A helical minibinder against an NtrC family response regulator

An aspartate on a surface helix, with isoleucines a turn away on either side, marked the centre of the site on the target, a DNA-binding NtrC family response regulator from Alphaproteobacteria. The sequence used may represent only one domain of the protein.

Target sequence: MIAIKGSCWMETSTIPFALVVDDDPIILMDACDILENVGFRCHSADDGDAAKEMLPGHADGITLLFSDVEMPGDTNGFALAHHVSTHWPWIEIVIASGNVKPAPGDMPEKATFIGKPFSAALVHEHLREKMPEGKKPEPLRKAV

Starting minibinder, 89 residues: HLTPFGRFGRRLDAYAEYLRTASAEKARKAGEYLLVRFFDILREKLGPEQAARLAEELRRQYEEIRALFRAGRAEEALRRIRELYRRHQ

Modelled complex:
Amino acid sequence: MIAIKGSCWMETSTIPFALVVDDDPIILMDACDILENVGFRCHSADDGDAAKEMLPGHADGITLLFSDVEMPGDTNGFALAHHVSTHWPWIEIVIASGNVKPAPGDMPEKATFIGKPFSAALVHEHLREKMPEGKKPEPLRKAV
Amino acid sequence: HLTPFGRFGRRLDAYAEYLRTASAEKARKAGEYLLVRFFDILREKLGPEQAARLAEELRRQYEEIRALFRAGRAEEALRRIRELYRRHQ
């Protein structure tokens, strides 16, 4: 615990970031809107290479990666998930994919999967169930 | 502030802008996603009783617009979604 007299900024700085990665701007916009409505702040990237470039400077505040699988460039969503799992193991990973479920080994064992198209309710329920309480924004936390 | 249905106009505008540069395949994929989300949010706006009462018509509209996206007629599909959006404002 840091000496925190007059540290109102500590309360605002505890709001977690999600990183949303998808090359489809409509899905990116929908996912960001859903995640912001449940209390995250959002960073976004339009492919896996861009996500890898921004992560070192922002990872400390990020508790969730929400990423598509099929993206242009050298880093697809599975490769991104493995990279993040290795370098920033505290970041929870959710992979959003079409109707095909990931095969064993496609993504890190800790990562979870949600199908596209997704609804706000589907995402909300998934995150409430799968994320540790300390990594959730307040609206997702279970009532006592 | 804005409801999810009220905010959907921004997504329709974003899609219209995307169509200016998107490939046909990207326009189709984004459009089919947009369509599913539009009908989810429309049913939520209507509430369960009215959504059930209109279920056959909503399914018909959904399938017709999906066929337009799958045929590469994204601008026509968007016009259909915008008309439904205006109708239910």

All structures and binding effects described here were computed, and however reasonable they look, none was measured.

The central aspartate, Asp30, shared its helix with Pro25, Ile26, Ile27, Met29, Asp33, Ile34 and Asn37. Asp24 lay just before this helix, and a nearby loop contributed Pro117, Phe118 and Ser119, followed by the helical Ala120. The binder faced the site with Arg7, Arg11, Tyr15 and Tyr18 from its first helix and Lys26, Ala30, Tyr33, Leu34, Val36 and Arg37 from its second. Each round introduced one binder mutation into the parent, meaning the best design up to that point.

(1) Y33R sent computed binding sharply down. In the parent, Tyr33 of the binder's second helix lay against target Ile27, Asp30, Pro117 and Phe118 and formed a hydrogen bond with Asp30. The arginine variant could not be placed reliably on the target, so its contacts were unknown. A positive charge might seem suited to the neighbourhood of an aspartate, but a flexible chain was probably a poor substitute for a ring spanning the target's helix and loop. The starting design remained the parent.

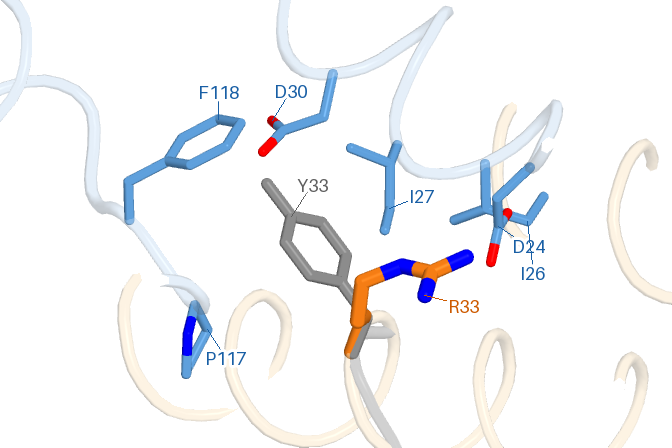
Y33R laid onto the parent's pose near target Ile27, Asp30, Pro117 and Phe118, with the old side chain in gray, the new one in orange and target residues in blue. Only one of the repeated predictions is pictured each time, with dashes for its possible hydrogen bonds; the text follows the consensus of the predictions, so the two can differ.

(2) Y33K was predicted to be severely damaging and was discarded. Lysine likewise yielded no trustworthy model of the complex. It has neither the flat surface nor the hydroxyl of tyrosine, and the two basic substitutions together suggested that attraction to target Asp30 could not replace the ring's fit against Ile27, Pro117 and Phe118.

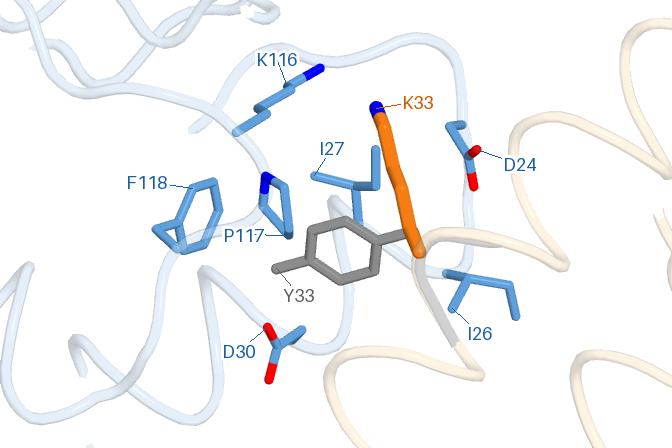
Y33K superimposed on the parent's pose, with target Ile27, Asp30, Pro117 and Phe118.

(3) R37N was predicted to be deleterious. Binder Arg37, a turn beyond Tyr33, had rested on target Asp30 and Ser119, forming a salt bridge with the former and a hydrogen bond with the backbone of Phe118. Asparagine gave up Asp30, stayed against Ser119 and bonded to the backbone of Phe118 and Ala120. Elsewhere, binder Tyr18 gained a hydrogen bond to target Asp24 and contact with Ile26, and binder Tyr33 reached target Lys116. However, binder Tyr15 left Ile26, and binder Arg7 and Lys26 lost their salt bridges to target Asp33 and Asp23. Such scattered changes suggested a shift of the whole binder, so the decline could not be assigned to any single contact. The parent was kept.

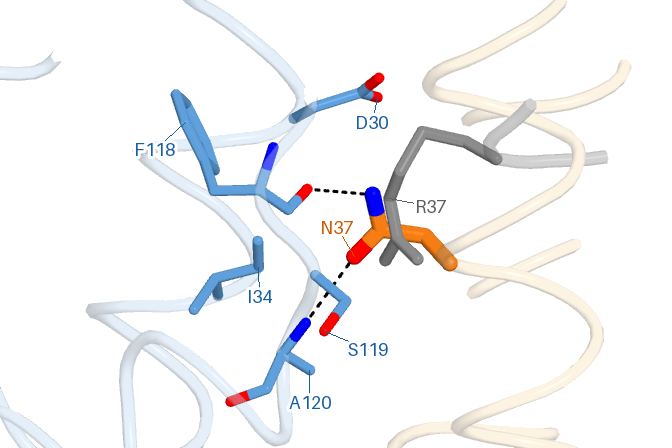
R37N beside target Asp30, Phe118, Ser119 and Ala120.

(4) With R11L, computed binding rose steeply. Arg11 on the binder's first helix had leaned on target Asp30 and formed salt bridges with Asp30 and Asp33. Leucine gave up the charge pairing but settled against Ile26, Met29 and Asp30, and binder Tyr18 also came into contact with Ile26. The likely explanation was that this position faced a largely nonpolar patch. Covering such a patch can be worth more than surface salt bridges, for which water competes. The Leu11 design became the parent.

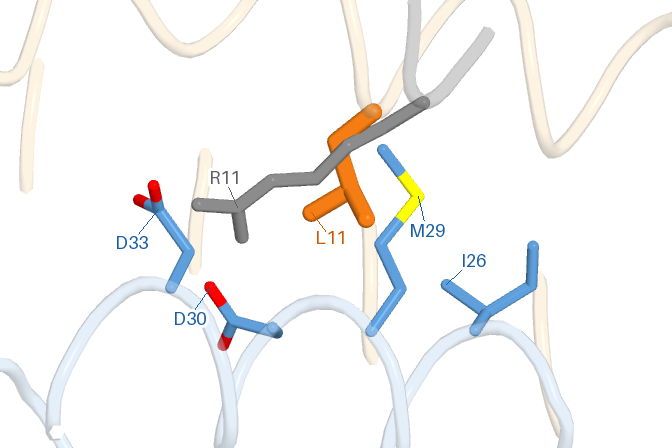
R11L with target Ile26, Met29, Asp30 and Asp33.

(5) V36F was predicted to be advantageous. From the binder's second helix, Val36 had reached only target Pro117, whereas phenylalanine extended along Pro117, Phe118 and Ser119. Binder Asp40 also met Ser119, while binder Arg37 gained contact with target Ile34 and lost its hydrogen bond to the Phe118 backbone. Aromatic rings pack well on proline and on peptide backbone, and the broader coverage of the loop probably outweighed the lost bond. Phe36 was carried forward alongside Leu11.

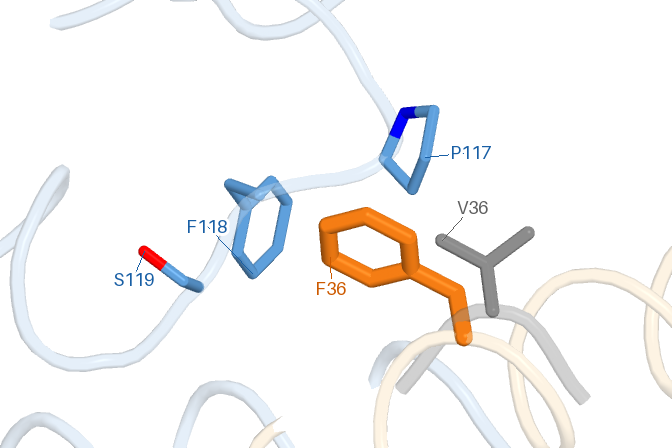
V36F against target Pro117, Phe118 and Ser119.

(6) R37F lowered computed binding by a wide margin and was not retained. In this parent, binder Arg37 contacted target Asp30 and Ile34 and kept its salt bridge to Asp30. Phenylalanine instead lay against Ile27 and Asp30, both also partners of binder Tyr33, and Tyr33 lost its hydrogen bond to Asp30. Binder Leu11 and Tyr18 came away from target Ile26, while new contacts formed between binder Ala14 and target Met29 and between binder Tyr33 and target Lys116. The rigid ring may have crowded the centre of the interface and unsettled its neighbours.

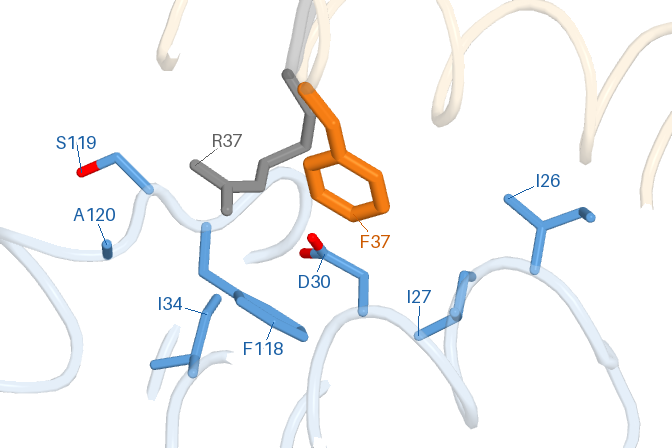
R37F among target Ile26, Ile27, Asp30 and Ile34.

(7) R37V was predicted to be neutral. Valine only grazed target Asp30, so the salt bridge and the contact with Ile34 were both gone. Binder Tyr18 and Asp40 lost touch with target Ile26 and Ser119, respectively, and binder Arg7 settled against target Asp33. The salt bridge at position 37 therefore appeared dispensable, and its loss alone could not account for the asparagine and phenylalanine results. The parent kept Arg37.

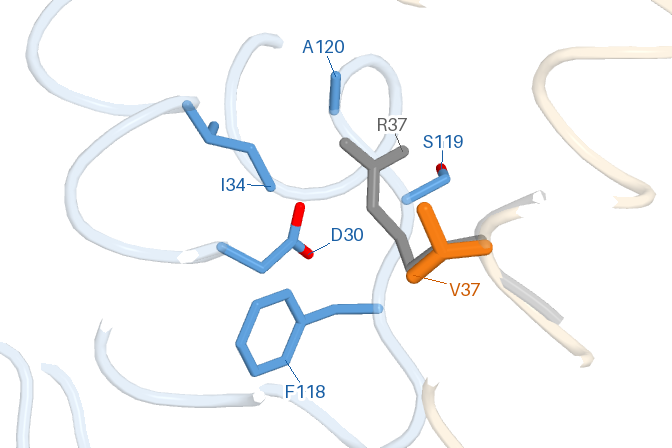
R37V near target Asp30 and Ile34.

(8) R7P left computed binding essentially level. Arg7, early in the binder's first helix, had formed a salt bridge with target Asp33, which proline scarcely reached. Binder Arg10 gained contact with target Met29, and binder Leu11 lost contact with Ile26. The salt bridge lay at the rim of the site and seemed to contribute little. Proline usually disrupts a helix but may have been accommodated this close to its start. The parent was unchanged.

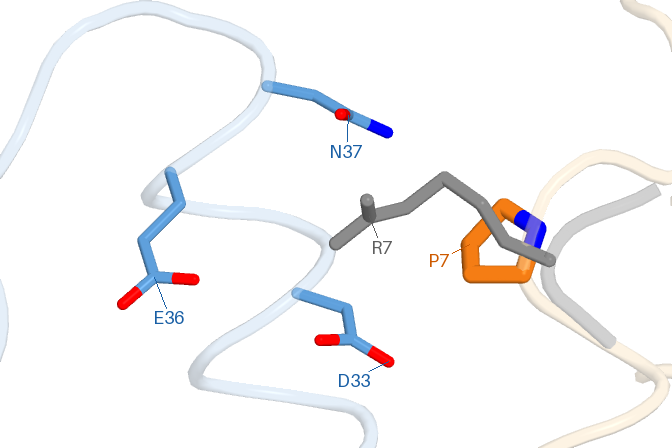
R7P opposite target Asp33, Glu36 and Asn37.

(9) The mutation L34T was predicted to be tolerated, without advantage. Leu34 on the binder's second helix had rested on target Ile26 in the starting design but only brushed it in this parent, and threonine did the same. With so little contact at stake, a smaller and more polar side chain apparently made little difference. Leu34 stayed.

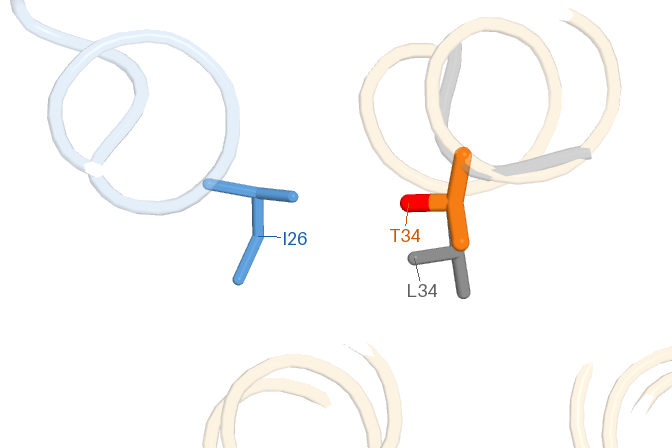
L34T beside target Ile26.

(10) P4S had no appreciable effect on computed binding. Binder Pro4 sat at the beginning of the first helix, in marginal contact with target Asn37, and serine came no nearer to engaging it. Both residues suit the first turn of a helix, and the position probably lay too far out to matter. The mutation was not adopted.

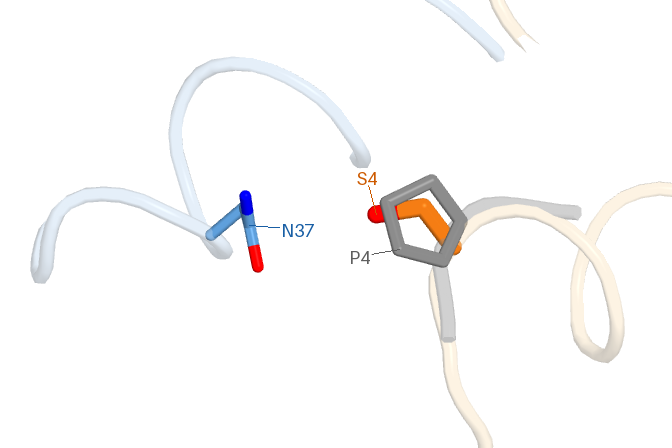
P4S near target Asn37.

(11) A30R was predicted to be strongly deleterious. Ala30 on the binder's second helix had sat directly against target Ile26. Arginine instead contacted Asp24 and Ile27 and formed a salt bridge with Asp24. At the same time, binder Tyr15 lost Ile26 and binder Tyr33 lost target Phe118. The small alanine probably allowed a close approach that the long side chain prevented, and the new charge pair did not compensate. The parent retained Ala30.

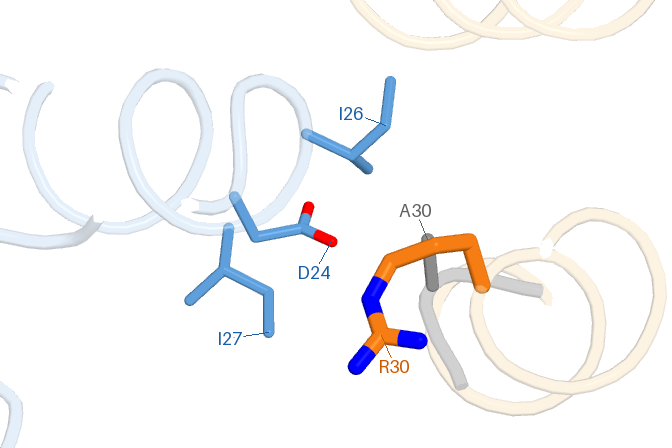
A30R with target Asp24, Ile26 and Ile27.

(12) Computed binding went down with L11G. Where binder Leu11 had covered target Ile26, Met29 and Asp30, glycine made only glancing contact with Ile26 and Met29. Glycine also tends to destabilize helices, which may have contributed. The result supported the view that leucine helped by filling the nonpolar patch, beyond simply removing the original arginine. Leu11 was kept.

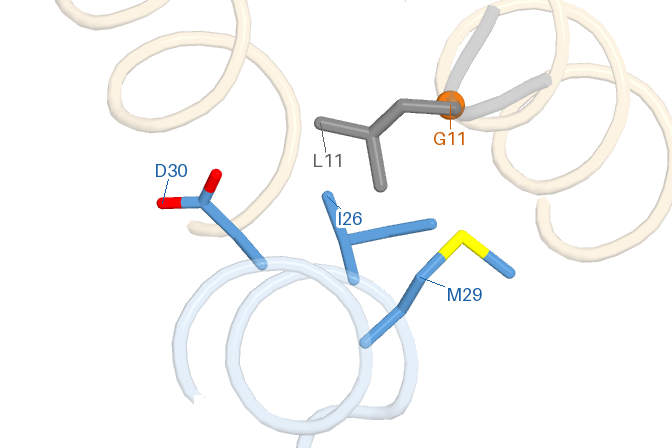
L11G over target Ile26, Met29 and Asp30.

(13) For F36Y, the predicted effect was neutral. Tyrosine preserved the contacts of binder Phe36 with target Pro117 and Phe118, lost the one with Ser119, and gained no hydrogen bond to the target through its hydroxyl. The shared aromatic ring thus seemed to be the useful feature at this position. Phe36 remained in the parent.

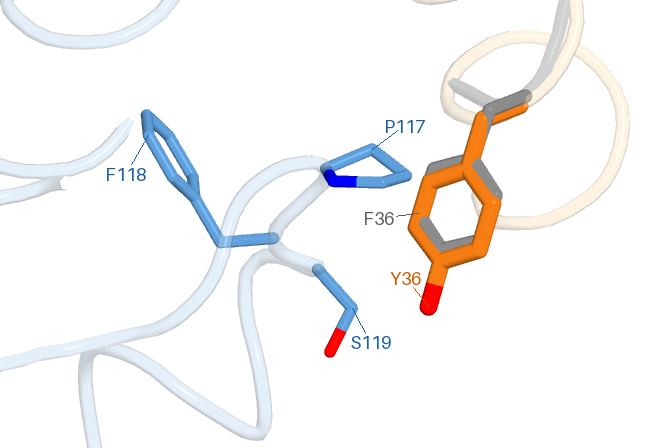
F36Y along target Pro117, Phe118 and Ser119.

(14) R37K was predicted to be tolerated, with no clear gain. Lysine kept both the contact and the salt bridge that binder Arg37 had made with target Asp30, but not the contact with Ile34. Binder Arg7 and Arg10 came to rest on target Asp33 and Met29, while binder Tyr18 and Asp40 left target Ile26 and Ser119. Since valine had performed similarly, the tolerance could not be credited to the conserved charge alone. The parent was not replaced.

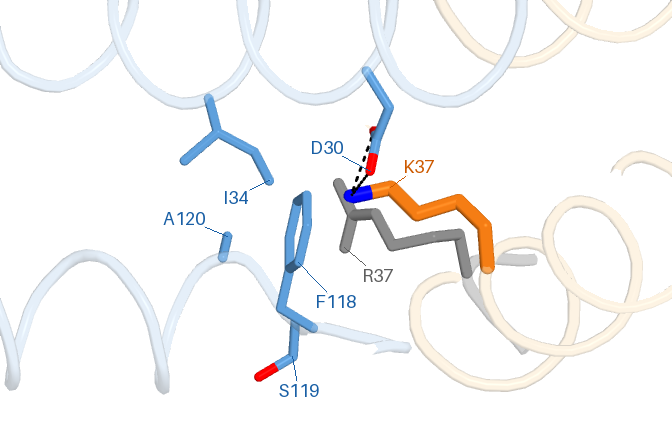
R37K next to target Asp30 and Ile34.

(15) After R7E, computed binding stayed about the same. The salt bridge from binder Arg7 to target Asp33 disappeared, glutamate made no persistent contact with the target, and binder Arg10 moved against target Met29. That even a charge reversal had so little effect agreed with the proline result and suggested an exposed position with room to avoid the acidic surface. Arg7 was left in place.

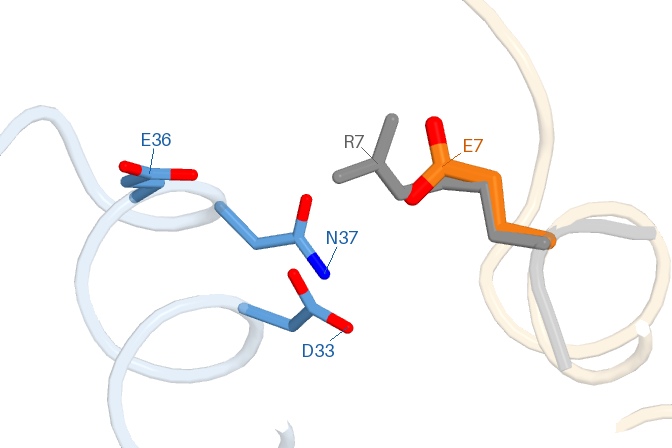
R7E facing target Asp33, Glu36 and Asn37.

(16) Y33D was predicted to be highly damaging. Of the contacts that binder Tyr33 had made with target Ile27, Asp30, Pro117 and Phe118, aspartate kept only Ile27, and it placed a negative charge close to target Asp24. Binder Tyr18 and Ala30 lost target Ile26 and binder Phe36 lost Phe118, although binder Ala14 reached Met29. Repulsion may have added to the penalty, but positive residues had also fared badly here, so loss of the tyrosine's packing and hydrogen bond was the more likely common cause. The mutation was dropped.

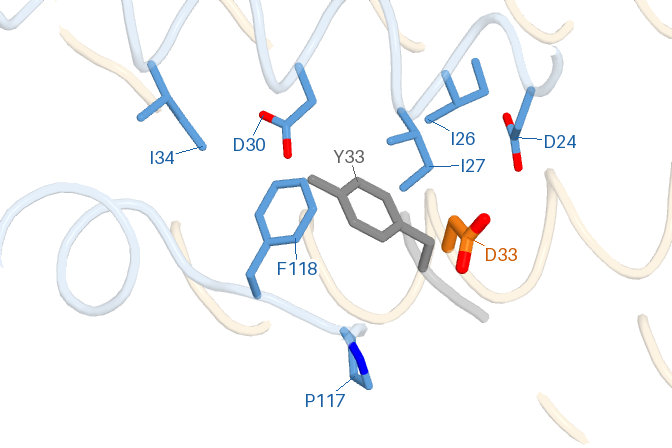
Y33D among target Asp24, Ile27, Asp30, Pro117 and Phe118.

(17) R10L produced little change in computed binding. Arg10 on the binder's first helix barely reached target Met29, and leucine was equally marginal. The same substitution had been predicted to help greatly at neighbouring position 11, but adjacent helical residues point about 100 degrees apart, and position 10 probably faced too far from the nonpolar patch to cover it. The parent kept Arg10.

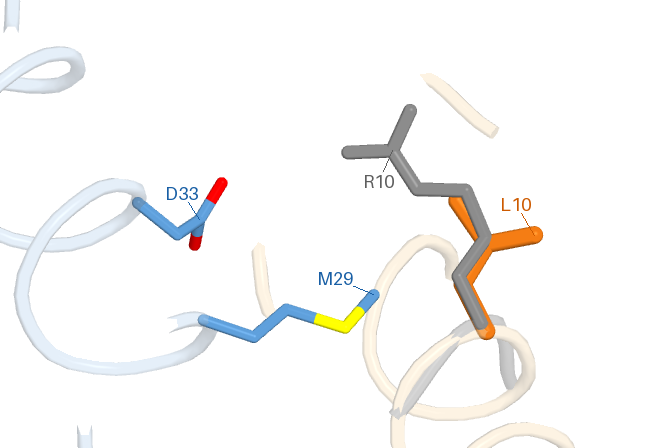
R10L near target Met29 and Asp33.

(18) L11I was predicted to be neutral and was not carried forward. Isoleucine maintained the contacts of binder Leu11 with target Met29 and Asp30 but lost Ile26. An aliphatic side chain of this size seemed sufficient, whatever its branching, perhaps because other binder residues still covered Ile26.

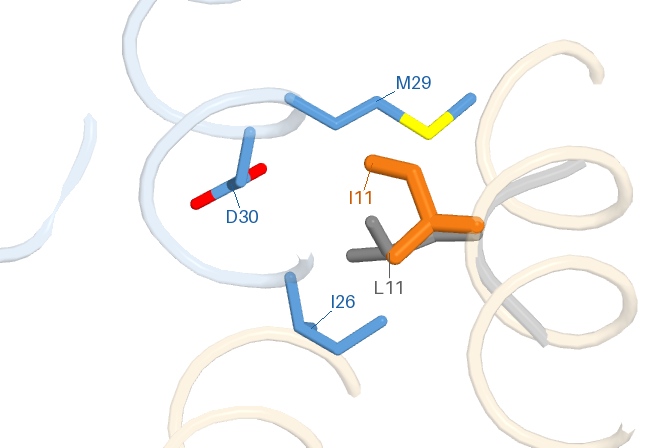
L11I against target Ile26, Met29 and Asp30.

The best design overall was the parent established in round 5, carrying R11L and V36F. Its computed binding was far above that of the starting design, and its interface was predicted with confidence.

Final minibinder: HLTPFGRFGRLLDAYAEYLRTASAEKARKAGEYLLFRFFDILREKLGPEQAARLAEELRRQYEEIRALFRAGRAEEALRRIRELYRRHQ

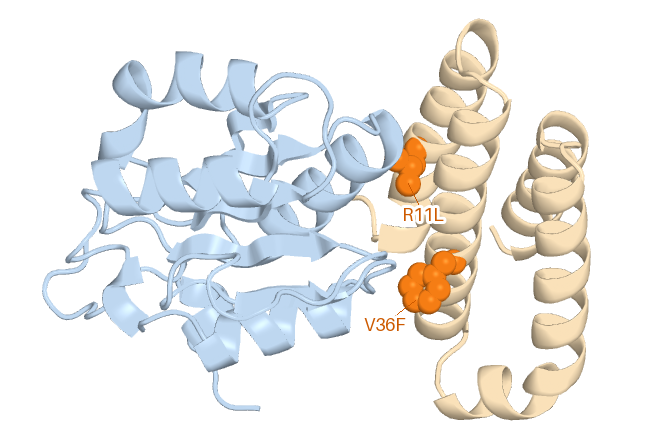
The final complex, with the target in pale blue, the binder in pale orange and the side chains that differ from the start as orange spheres.

Taken together, the predictions favored close, largely nonpolar coverage of the target's helix and adjacent loop. At binder position 33 they favored tyrosine, spanning target Ile27, Pro117 and Phe118 and hydrogen bonding to Asp30. Position 11 called for leucine or isoleucine over target Met29 and Asp30, and position 36 for phenylalanine or tyrosine on Pro117 and Phe118. A small residue appeared to suit position 30, where alanine joined binder Leu11, Tyr15 and Tyr18 around target Ile26, although those tyrosines were never mutated. Position 37 accepted arginine, lysine or valine, and the changes tried at positions 4, 7, 10 and 34 made little difference.

The predictions argued against charged replacements for binder Tyr33, arginine at position 30, arginine or glycine at position 11, and phenylalanine or asparagine at position 37. Although the site was rich in aspartates, they did not favor salt bridges gained at the expense of packing.